Designing a minibinder against an Ignatzschineria PemK/MazF toxin

The target is a type II toxin-antitoxin system PemK/MazF family toxin from Ignatzschineria.

Target sequence: MAKGLRYQPKKGSILICDFSGNKVPEFNKKRPVLVLFKDRYNPKLVTVLPISSKKSFGNQAEFQVECPTPTDLDSAKSSYIKCNYITVVSIERLSLIKTYNAKGKINVMNKLDETRFQEAKEKVASWLKSYNIIYEPVRGF

Starting binder: HRPPVDVEILPDRSIVIRLGEGVKHPSPEDLARAVRRAVARARRRARRRGEPAPLSERELQGPNLASVIYAHQELRQ

Co-folded model of the target and the binder:
């Protein structure tokens, strides 16, 4: 029974993705995500990048984009869009970021500015180039 | 029964994608299954040879690699 979105969100949207229902030890918690693009062939699918408060270091540092914390813009902590964790998800896993709690309204970021979105796209492209992917005919079975 | 997609991870870090006859866009589920098999084979090969795995542990996590391959197909026109 679907409880998420009923349409593909626009690119640049920031939403909550519910990874629950994955088999342990797979990731199974809610997390903000950036919508990178709609799936061209399946209207129920969208490609997203997770957003985390944990900064990457070392050889993965170049594949992140720093942004305000989308679930609470009043937070002093930055968040990081992880451009090397490209993920295809069902729109049923997506929901809007909550704009209120027991204390009242929360200031949220539900759409990424164009400059950072373009930076994320470029870093995804750079990450994909790090793979040497070759397409061949099926070997005989 | 032939699978709709086969994946092989080579010792030189290349990832070979073989689409079944008539298959243009394998589903994310078929890719994930193929990737899991490919990762298991690559790890067994590396253990037998006493060599490090050809891709890092993070790169070999099945859901991530399958999504990378799926996205690569979407972006290559």
């Amino acid at each position: 029974m679907a409880k998420g979105l009923r349409y593909q969100p626009k690119k640049g949207s920031i939403l909550i993705c519910d990874f629950s229902g994955n088999k342990v030890p797979e990731f199974n918690k809610k997390r903000p995500v950036l919508v990178l693009f709609k799936d061209r062939y399946n209207p129920k699918l969208v490609t997203v990048l997770p957003i985390s408060s944990k900064k990457s270091f070392g050889n993965q540092a170049e594949f992140q984009v720093e942004c305000p914390t989308p679930t609470d813009l009043d937070s002093a902590k930055s968040s990081y869009i992880k451009c090397n964790y490209i993920t295809v998800v069902s729109i049923e896993r997506l929901s809007l970021i909550k704009t209120y709690n027991a204390k009242g309204k929360i200031n949220v970021m539900n759409k990424l500015d164009e400059t950072r979105f373009q930076e994320a796209k470029e870093k995804v492209a750079s990450w994909l180039k790090s793979y040497n992917i070759i397409y061949e005919p099926v070997r005989g079975f | 029964h032939r699978p709709p997609v086969d994946v092989e991870i080579l010792p030189d870090r290349s990832i070979v994608i073989r689409l079944g006859e008539g298959v243009k866009h394998p589903s994310p589920e078929d890719l994930a299954r193929a990737v899991r098999r490919a990762v298991a084979r690559a790890r067994r090969r590396a253990r037998r040879r006493g060599e490090p795995a050809p891709l890092s542990e993070r790169e070999l996590q099945g859901p991530n690699l399958a999504s990378v391959i799926y996205a690569h197909q979407e972006l290559r026109q």

Every structure and binding change here is a computational prediction, not a measurement.

Q: The first step makes the binder substitutions E74D/Q77R. Glu74 lies against the target's Phe37 and Tyr41, near Asp39, and forms a salt bridge with Arg40, which Gln77 grazes. Does the pair strengthen or weaken the complex?

A: It is predicted to do neither, so the starting binder remains the incumbent, the best design so far. Asp74 keeps the salt bridge but leaves Tyr41, while Arg77 hydrogen-bonds to that tyrosine. The changes may cancel.

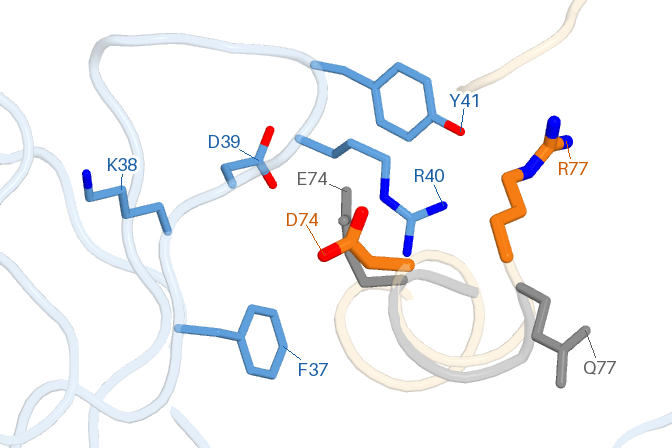
E74D/Q77R beside target residues Phe37 to Tyr41, with old side chains gray, new ones orange and target residues blue. Here and below, any dashes link polar atoms that lie close in one sampled model; the text follows the consensus of the predictions, so the two can differ.

Q: The binder's loop residue Gly20 has no steady contact, and Ala71, in helix 3, rests on the target's Ile86. Is G20R/A71V affinity-enhancing, affinity-reducing or affinity-neutral?

A: Affinity-enhancing, by prediction, and both substitutions are carried forward. Val71 reaches the target's Phe37 as well as Ile86, while Arg20 only brushes Val138. The binder's Glu74 loses its salt bridge. Fuller hydrophobic packing is a plausible explanation, though neither substitution is tested alone.

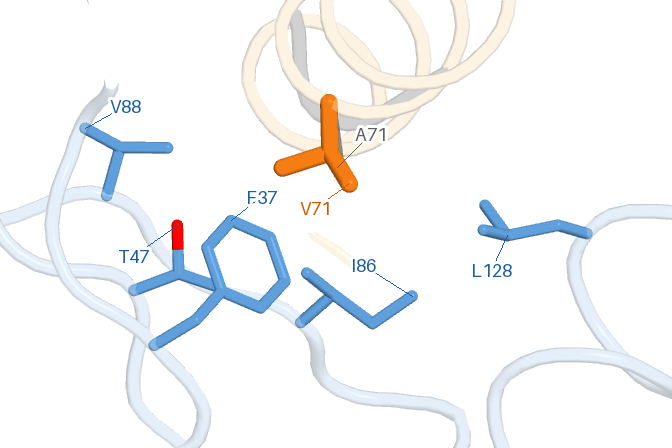
A71V among the target's Phe37, Thr47, Ile86, Val88 and Leu128.

Q: The binder's Glu21 touches the target's Phe141. Ser67, in helix 3, sits on Thr87 and hydrogen-bonds to the Val88 backbone. Would you kindly say whether E21D/S67G binds more tightly or more loosely than the incumbent?

A: More loosely, the prediction says, and it is dropped. Asp21 only skims the target's Val138, and Gly67 loses both of serine's contacts. Glycine also tends to destabilise helices, making it the likelier culprit.

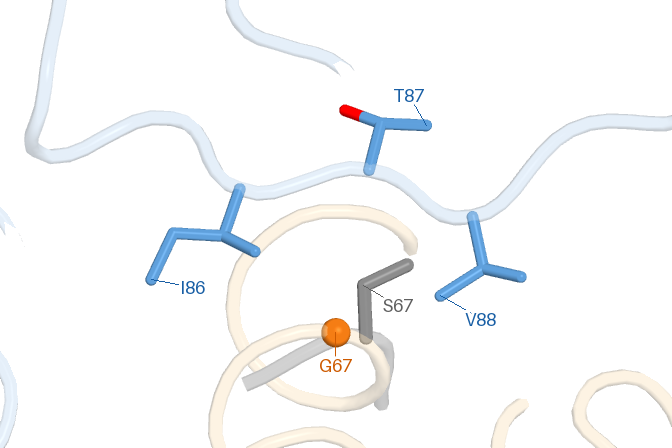
S67G next to the target's Ile86, Thr87 and Val88.

Q: Arg58, in binder helix 2, leans on the target's Gln60. His72, in helix 3, contacts Ile133 and Tyr135 and hydrogen-bonds to the latter. Should I worry that R58K/H72D might wreck binding?

A: No, predicted binding is about the same, and the incumbent stays. Lys58 keeps the positive charge and the contact with the target's Gln60. Asp72 packs less but still bonds to Tyr135, suggesting that the bond matters more than the ring.

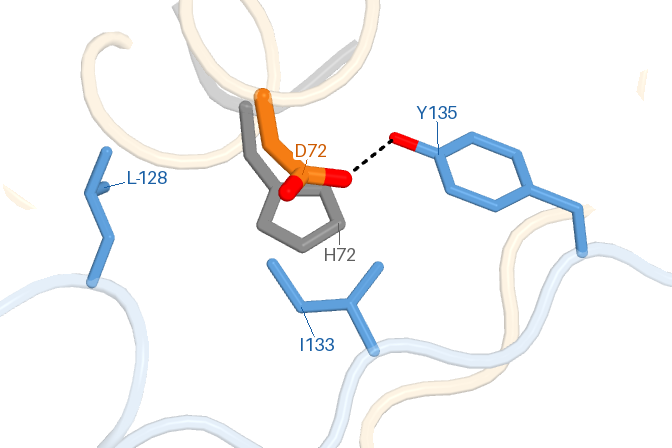
H72D with the target's Leu128, Ile133 and Tyr135.

Q: Y70F/H72Y changes two helix 3 residues. Tyr70 lies on the target's Asp39 and Val88 and hydrogen-bonds to Asp39, while His72 packs on Ile133 and bonds to Tyr135. If my budget covers only improvements, does it qualify?

A: It doesn't; predicted binding goes down. Both new rings keep the packing, but both hydrogen bonds vanish. Phenylalanine lacks the hydroxyl, and tyrosine probably carries its polar group too far out at 72. Either loss could be responsible.

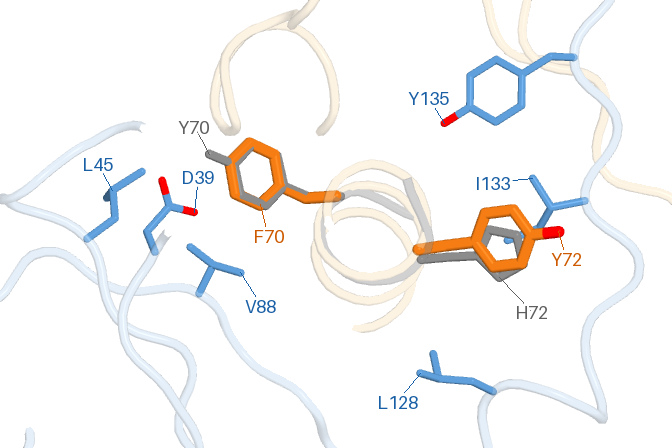
Y70F/H72Y with target residues including Asp39, Val88, Ile133 and Tyr135.

Q: The binder's Arg58 rests against the target's Gln60. Does R58F strengthen or weaken the complex?

A: It is predicted to weaken it greatly. No reliable bound arrangement emerges, so there are no new contacts to read. Since lysine was tolerated, the site may need a long, positively charged side chain.

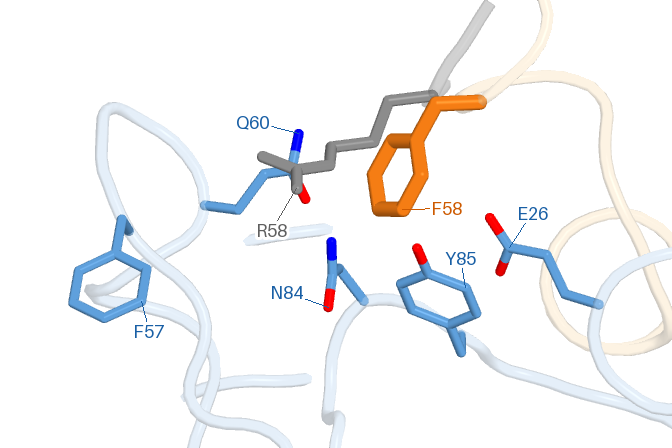
R58F laid onto the earlier design's pose, near the target's Glu26, Gln60 and Tyr85.

Q: The binder's loop residue Glu21 contacts the target's Phe141. How would you categorise the effect of E21P on affinity?

A: Neutral in the prediction, so it is not kept. Pro21 settles against the target's Val138 instead. This loop position apparently needs neither its charge nor one particular partner.

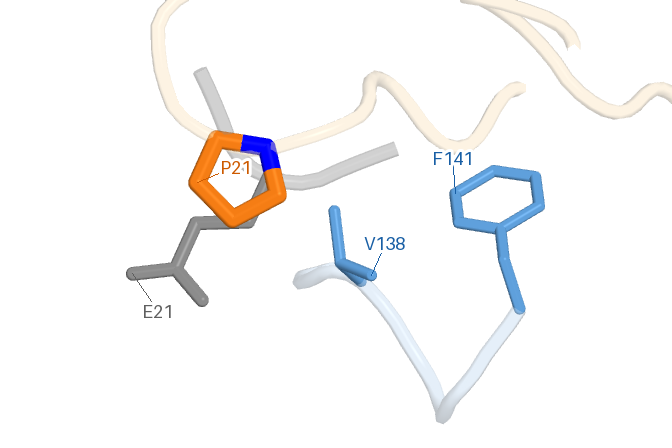
E21P near the target's Val138 and Phe141.

Q: Ile15, in binder strand 2, touches the target's Tyr131 and pairs through its backbone with Asn132 and Ile134. The binder's Ser67 contacts Thr87 and bonds to the Val88 backbone. Could you tell me whether I15L/S67D binds more tightly or more loosely?

A: More tightly, as modelled, and it becomes the incumbent. Leu15 keeps the strand pairing and shifts onto the target's Ile133. Asp67 retains its hydrogen bond and adds packing on Val88, while the binder's Arg58 gains a salt bridge to Glu26. The fit seems snugger, but the credit cannot be divided.

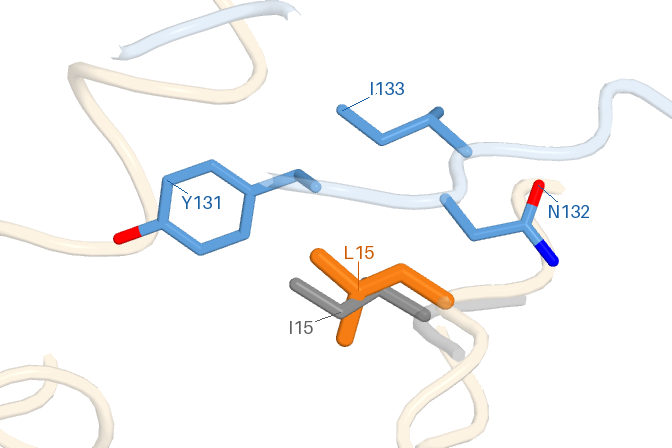
I15L beside the target's Tyr131, Asn132 and Ile133.

Q: Val68, in binder helix 3, packs against the target's Tyr131. I'm worried V68E might ruin binding. Should I be?

A: Yes, binding is predicted to worsen sharply, with no dependable pose. Glutamate would put a charge on a largely hydrophobic patch, where shedding its water is probably too costly.

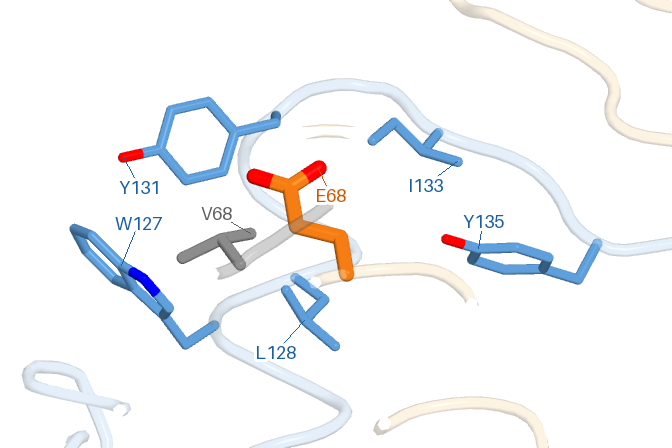
V68E among the target's Trp127, Leu128, Tyr131, Ile133 and Tyr135.

Q: The binder's Asp67 contacts the target's Thr87 and Val88, bonding to the latter's backbone. Glu74 lies on Phe37 and Asp39 and bonds to the Arg40 backbone. Does D67I/E74W earn a place in a budget reserved for improvements?

A: No; predicted binding falls steeply. Ile67 spreads over the target's Ile86, Thr87 and Val88, and Trp74 over Phe37, Arg40 and Tyr41, yet both hydrogen bonds disappear. The binder's Arg58 also loses its salt bridge. Extra hydrophobic contact seems a poor trade for these polar links.

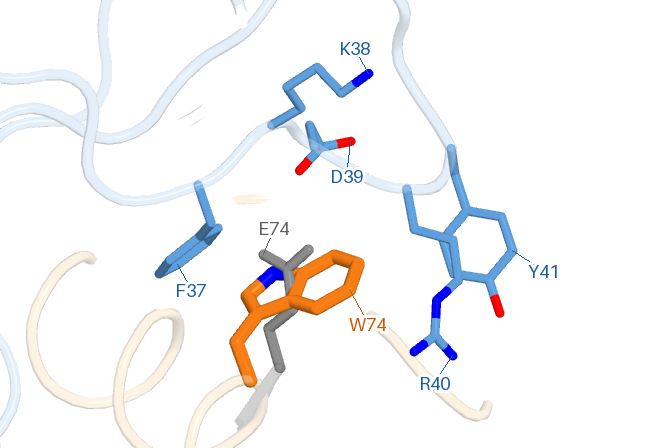
E74W beside the target's Phe37, Asp39, Arg40 and Tyr41.

Q: In binder helix 3, Leu65 touches the target's Tyr131, and Tyr70 covers Val88 and bonds to Asp39. Does L65M/Y70K strengthen or weaken the complex?

A: It weakens it severely in the prediction, leaving no trustworthy pose. Lysine might seem a good partner for the target's Asp39, but it gives up the ring that covers Val88. Methionine is the milder change, though it cannot be cleared.

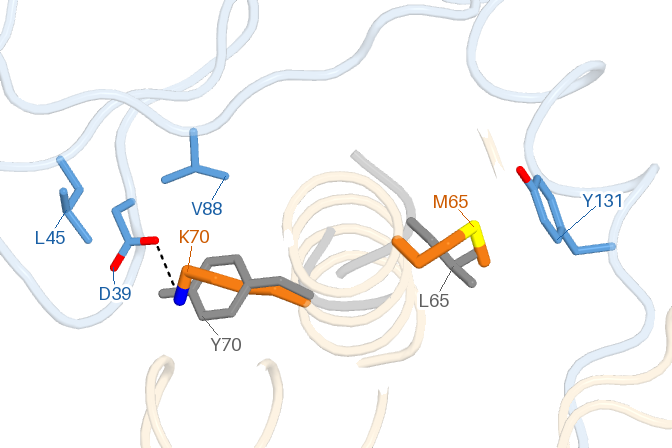
L65M/Y70K with the target's Asp39, Leu45, Val88 and Tyr131.

Q: Leu19, in binder strand 2, grazes the target's Val138 and Phe141. Is L19M enhancing, reducing or neutral for affinity?

A: Neutral, as computed, and the incumbent stands. Met19 merely brushes the target's Tyr135, so one faint contact replaces others.

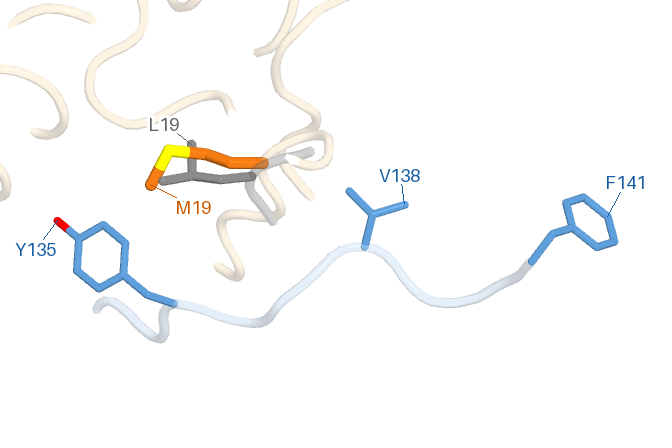
L19M near the target's Tyr135, Val138 and Phe141.

Q: Glu29, in binder helix 1, has no lasting target contact. Would you please say whether E29Q binds more tightly or more loosely than the incumbent?

A: Neither; it is expected to bind about as well and is set aside. Gln29 finds no partner either, so this charge seems unimportant.

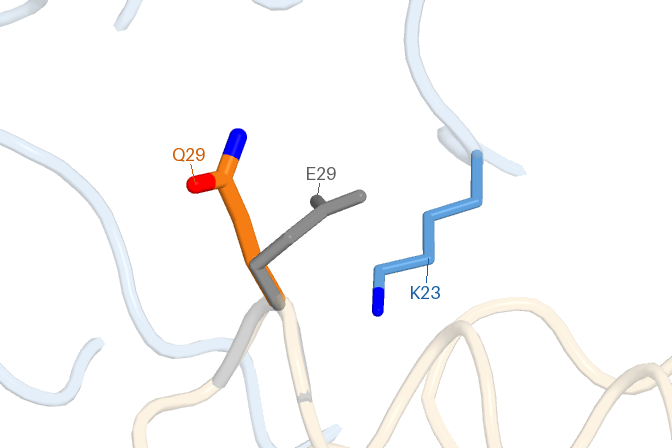
E29Q with the target's Lys23.

Q: Gln61, in binder helix 2, makes no steady contact with the target. Is Q61T cause for worry?

A: No, it seems to leave predicted binding alone, and it is not adopted. Thr61 also stays clear of the target, which probably explains the indifference.

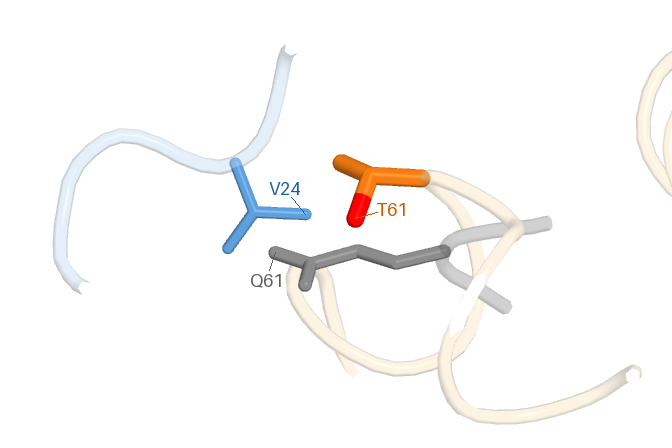
Q61T with the target's Val24.

Q: The binder's Leu19 skims the target's Val138 and Phe141, and Glu29 has no steady partner. I can only fund better binders, so does L19I/E29K qualify?

A: It doesn't; predicted binding is flat. Ile19 just brushes the target's Glu136 and Val138, and Lys29 remains unengaged. The binder's Arg58 loses its salt bridge to Glu26 without evident cost, so that bridge looks dispensable.

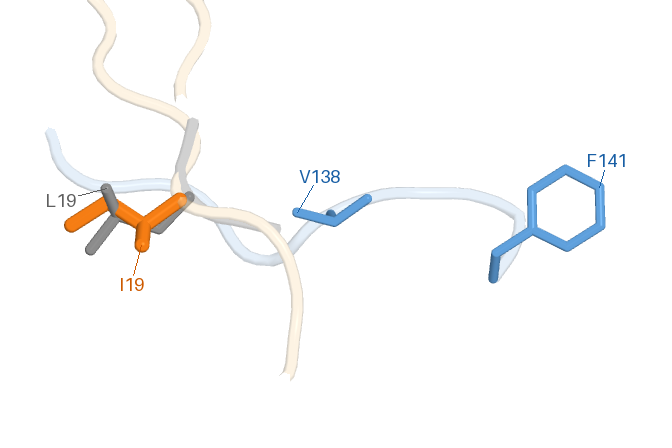
L19I near the target's Val138 and Phe141.

Q: Val5, in binder strand 1, grazes the target's Phe141, and Val68 sits on Tyr131. Does V5I/V68W strengthen or weaken the complex?

A: It is predicted to weaken it greatly. Ile5 has no steady contact, while Trp68 presses on the target's Asn84, Ile86, Trp127, Leu128 and Tyr131. More contacts need not mean a better fit: the large ring probably crowds a space suited to valine, although it is not tested alone.

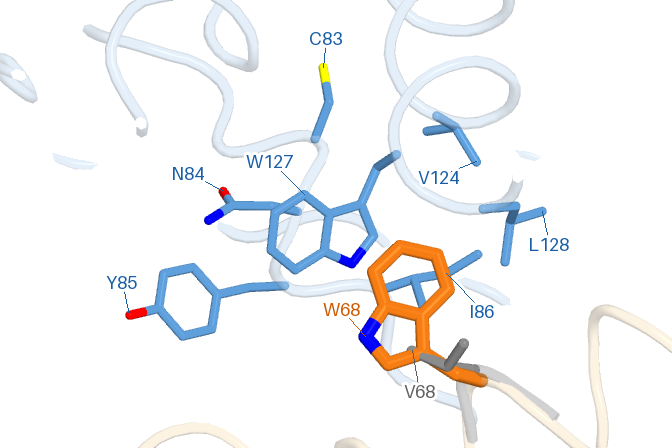
V68W among target residues including Asn84, Ile86, Trp127 and Leu128.

Q: The binder's Ile17 packs on the target's Ile133 and Tyr135 and pairs through its backbone with Ile134 and Glu136. Asn64, in helix 3, lightly touches Asn84, Tyr85 and Ile86. Which affinity category fits I17R/N64W?

A: Strongly affinity-reducing, by prediction, with no convincing pose. Arginine may bury a charge beside the paired strands, and tryptophan may be too bulky at 64. Either could be enough.

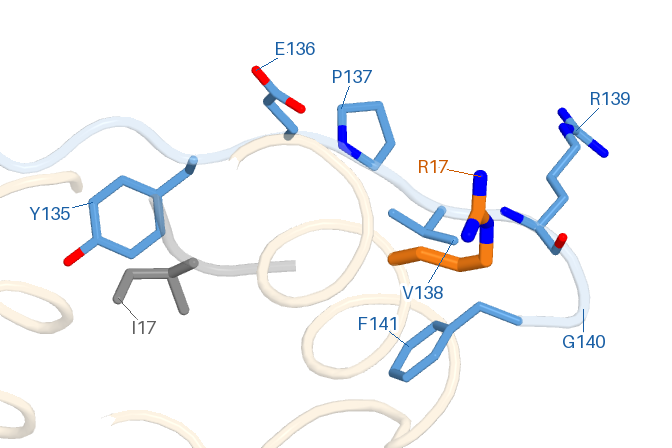
I17R laid onto the earlier design's pose, beside target residues Tyr135 to Phe141.

Q: The binder's Arg58 now forms a salt bridge with the target's Glu26 and both packs on and bonds to Tyr85. Might I ask whether R58I binds more tightly or more loosely?

A: Far more loosely in the prediction, and no reliable pose is found. Like phenylalanine, isoleucine offers neither charge nor side-chain hydrogen bonds, which supports a preference for a long, basic residue.

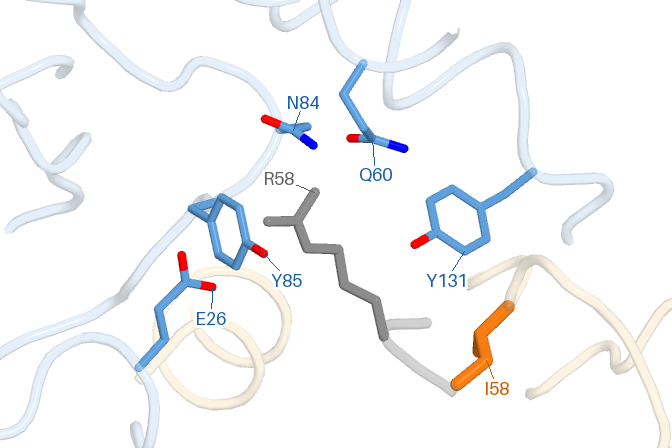
R58I laid onto the earlier design's pose, near the target's Glu26, Gln60 and Tyr85.

Q: Ser14, in binder strand 2, touches and hydrogen-bonds to the target's Asn132. Should I fear that S14T will spoil binding?

A: No, it is predicted to enhance it, and it is kept. Thr14 makes the same contacts, while the neighbouring binder residue Arg13 gains hydrogen bonds to the target's Ser130 and packing on Tyr131. A few contacts farther along the strand fade. Threonine favours strand geometry and may steady this end of the pairing.

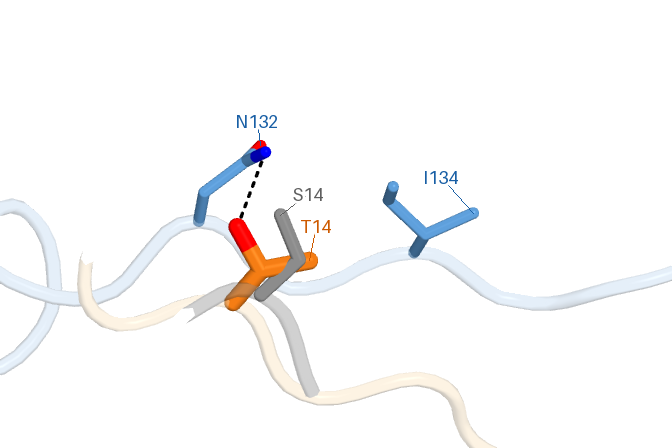
S14T beside the target's Asn132 and Ile134.

The best design overall carries S14T/I15L/G20R/S67D/A71V. It has a confidently modelled interface and is predicted to bind far better than the start.

Final binder: HRPPVDVEILPDRTLVIRLREGVKHPSPEDLARAVRRAVARARRRARRRGEPAPLSERELQGPNLADVIYVHQELRQ

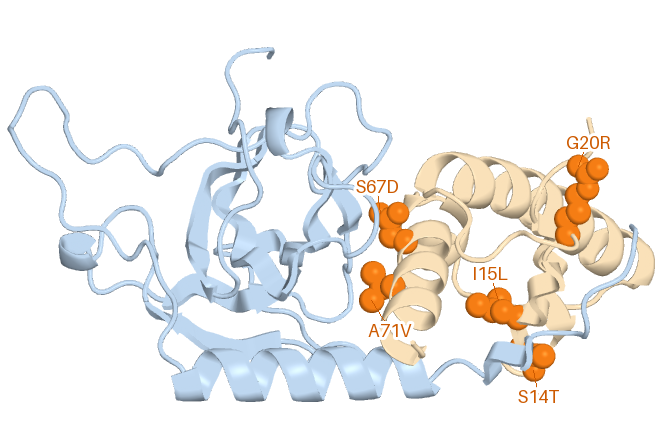
The whole final complex, with the target pale blue, the binder pale orange and side chains that differ from the start as orange spheres.

The predictions favour a binder that pairs a strand with the target's Asn132 to Glu136 and lays a helix across Phe37, Ile86, Val88 and Tyr131. On the binder's strand, they favour threonine at 14 and aliphatic residues at 15 and 17. On the helix, they favour valine at 68 and 71, along with hydrogen-bonding side chains: aspartate or serine at 67 for the target's Val88 backbone, tyrosine at 70 for Asp39, histidine or aspartate at 72 for Tyr135, and an acidic residue at 74 beside Arg40. Binder position 58 does best with arginine or lysine, while 19, 21, 29 and 61 look tolerant.

The clearest predicted liabilities are a hydrophobic residue at binder position 58 and a negative charge at 68. Paired substitutions also argue against bulk at 64 or 68, arginine at 17, lysine at 70, and giving up the helix's hydrogen bonds for extra packing.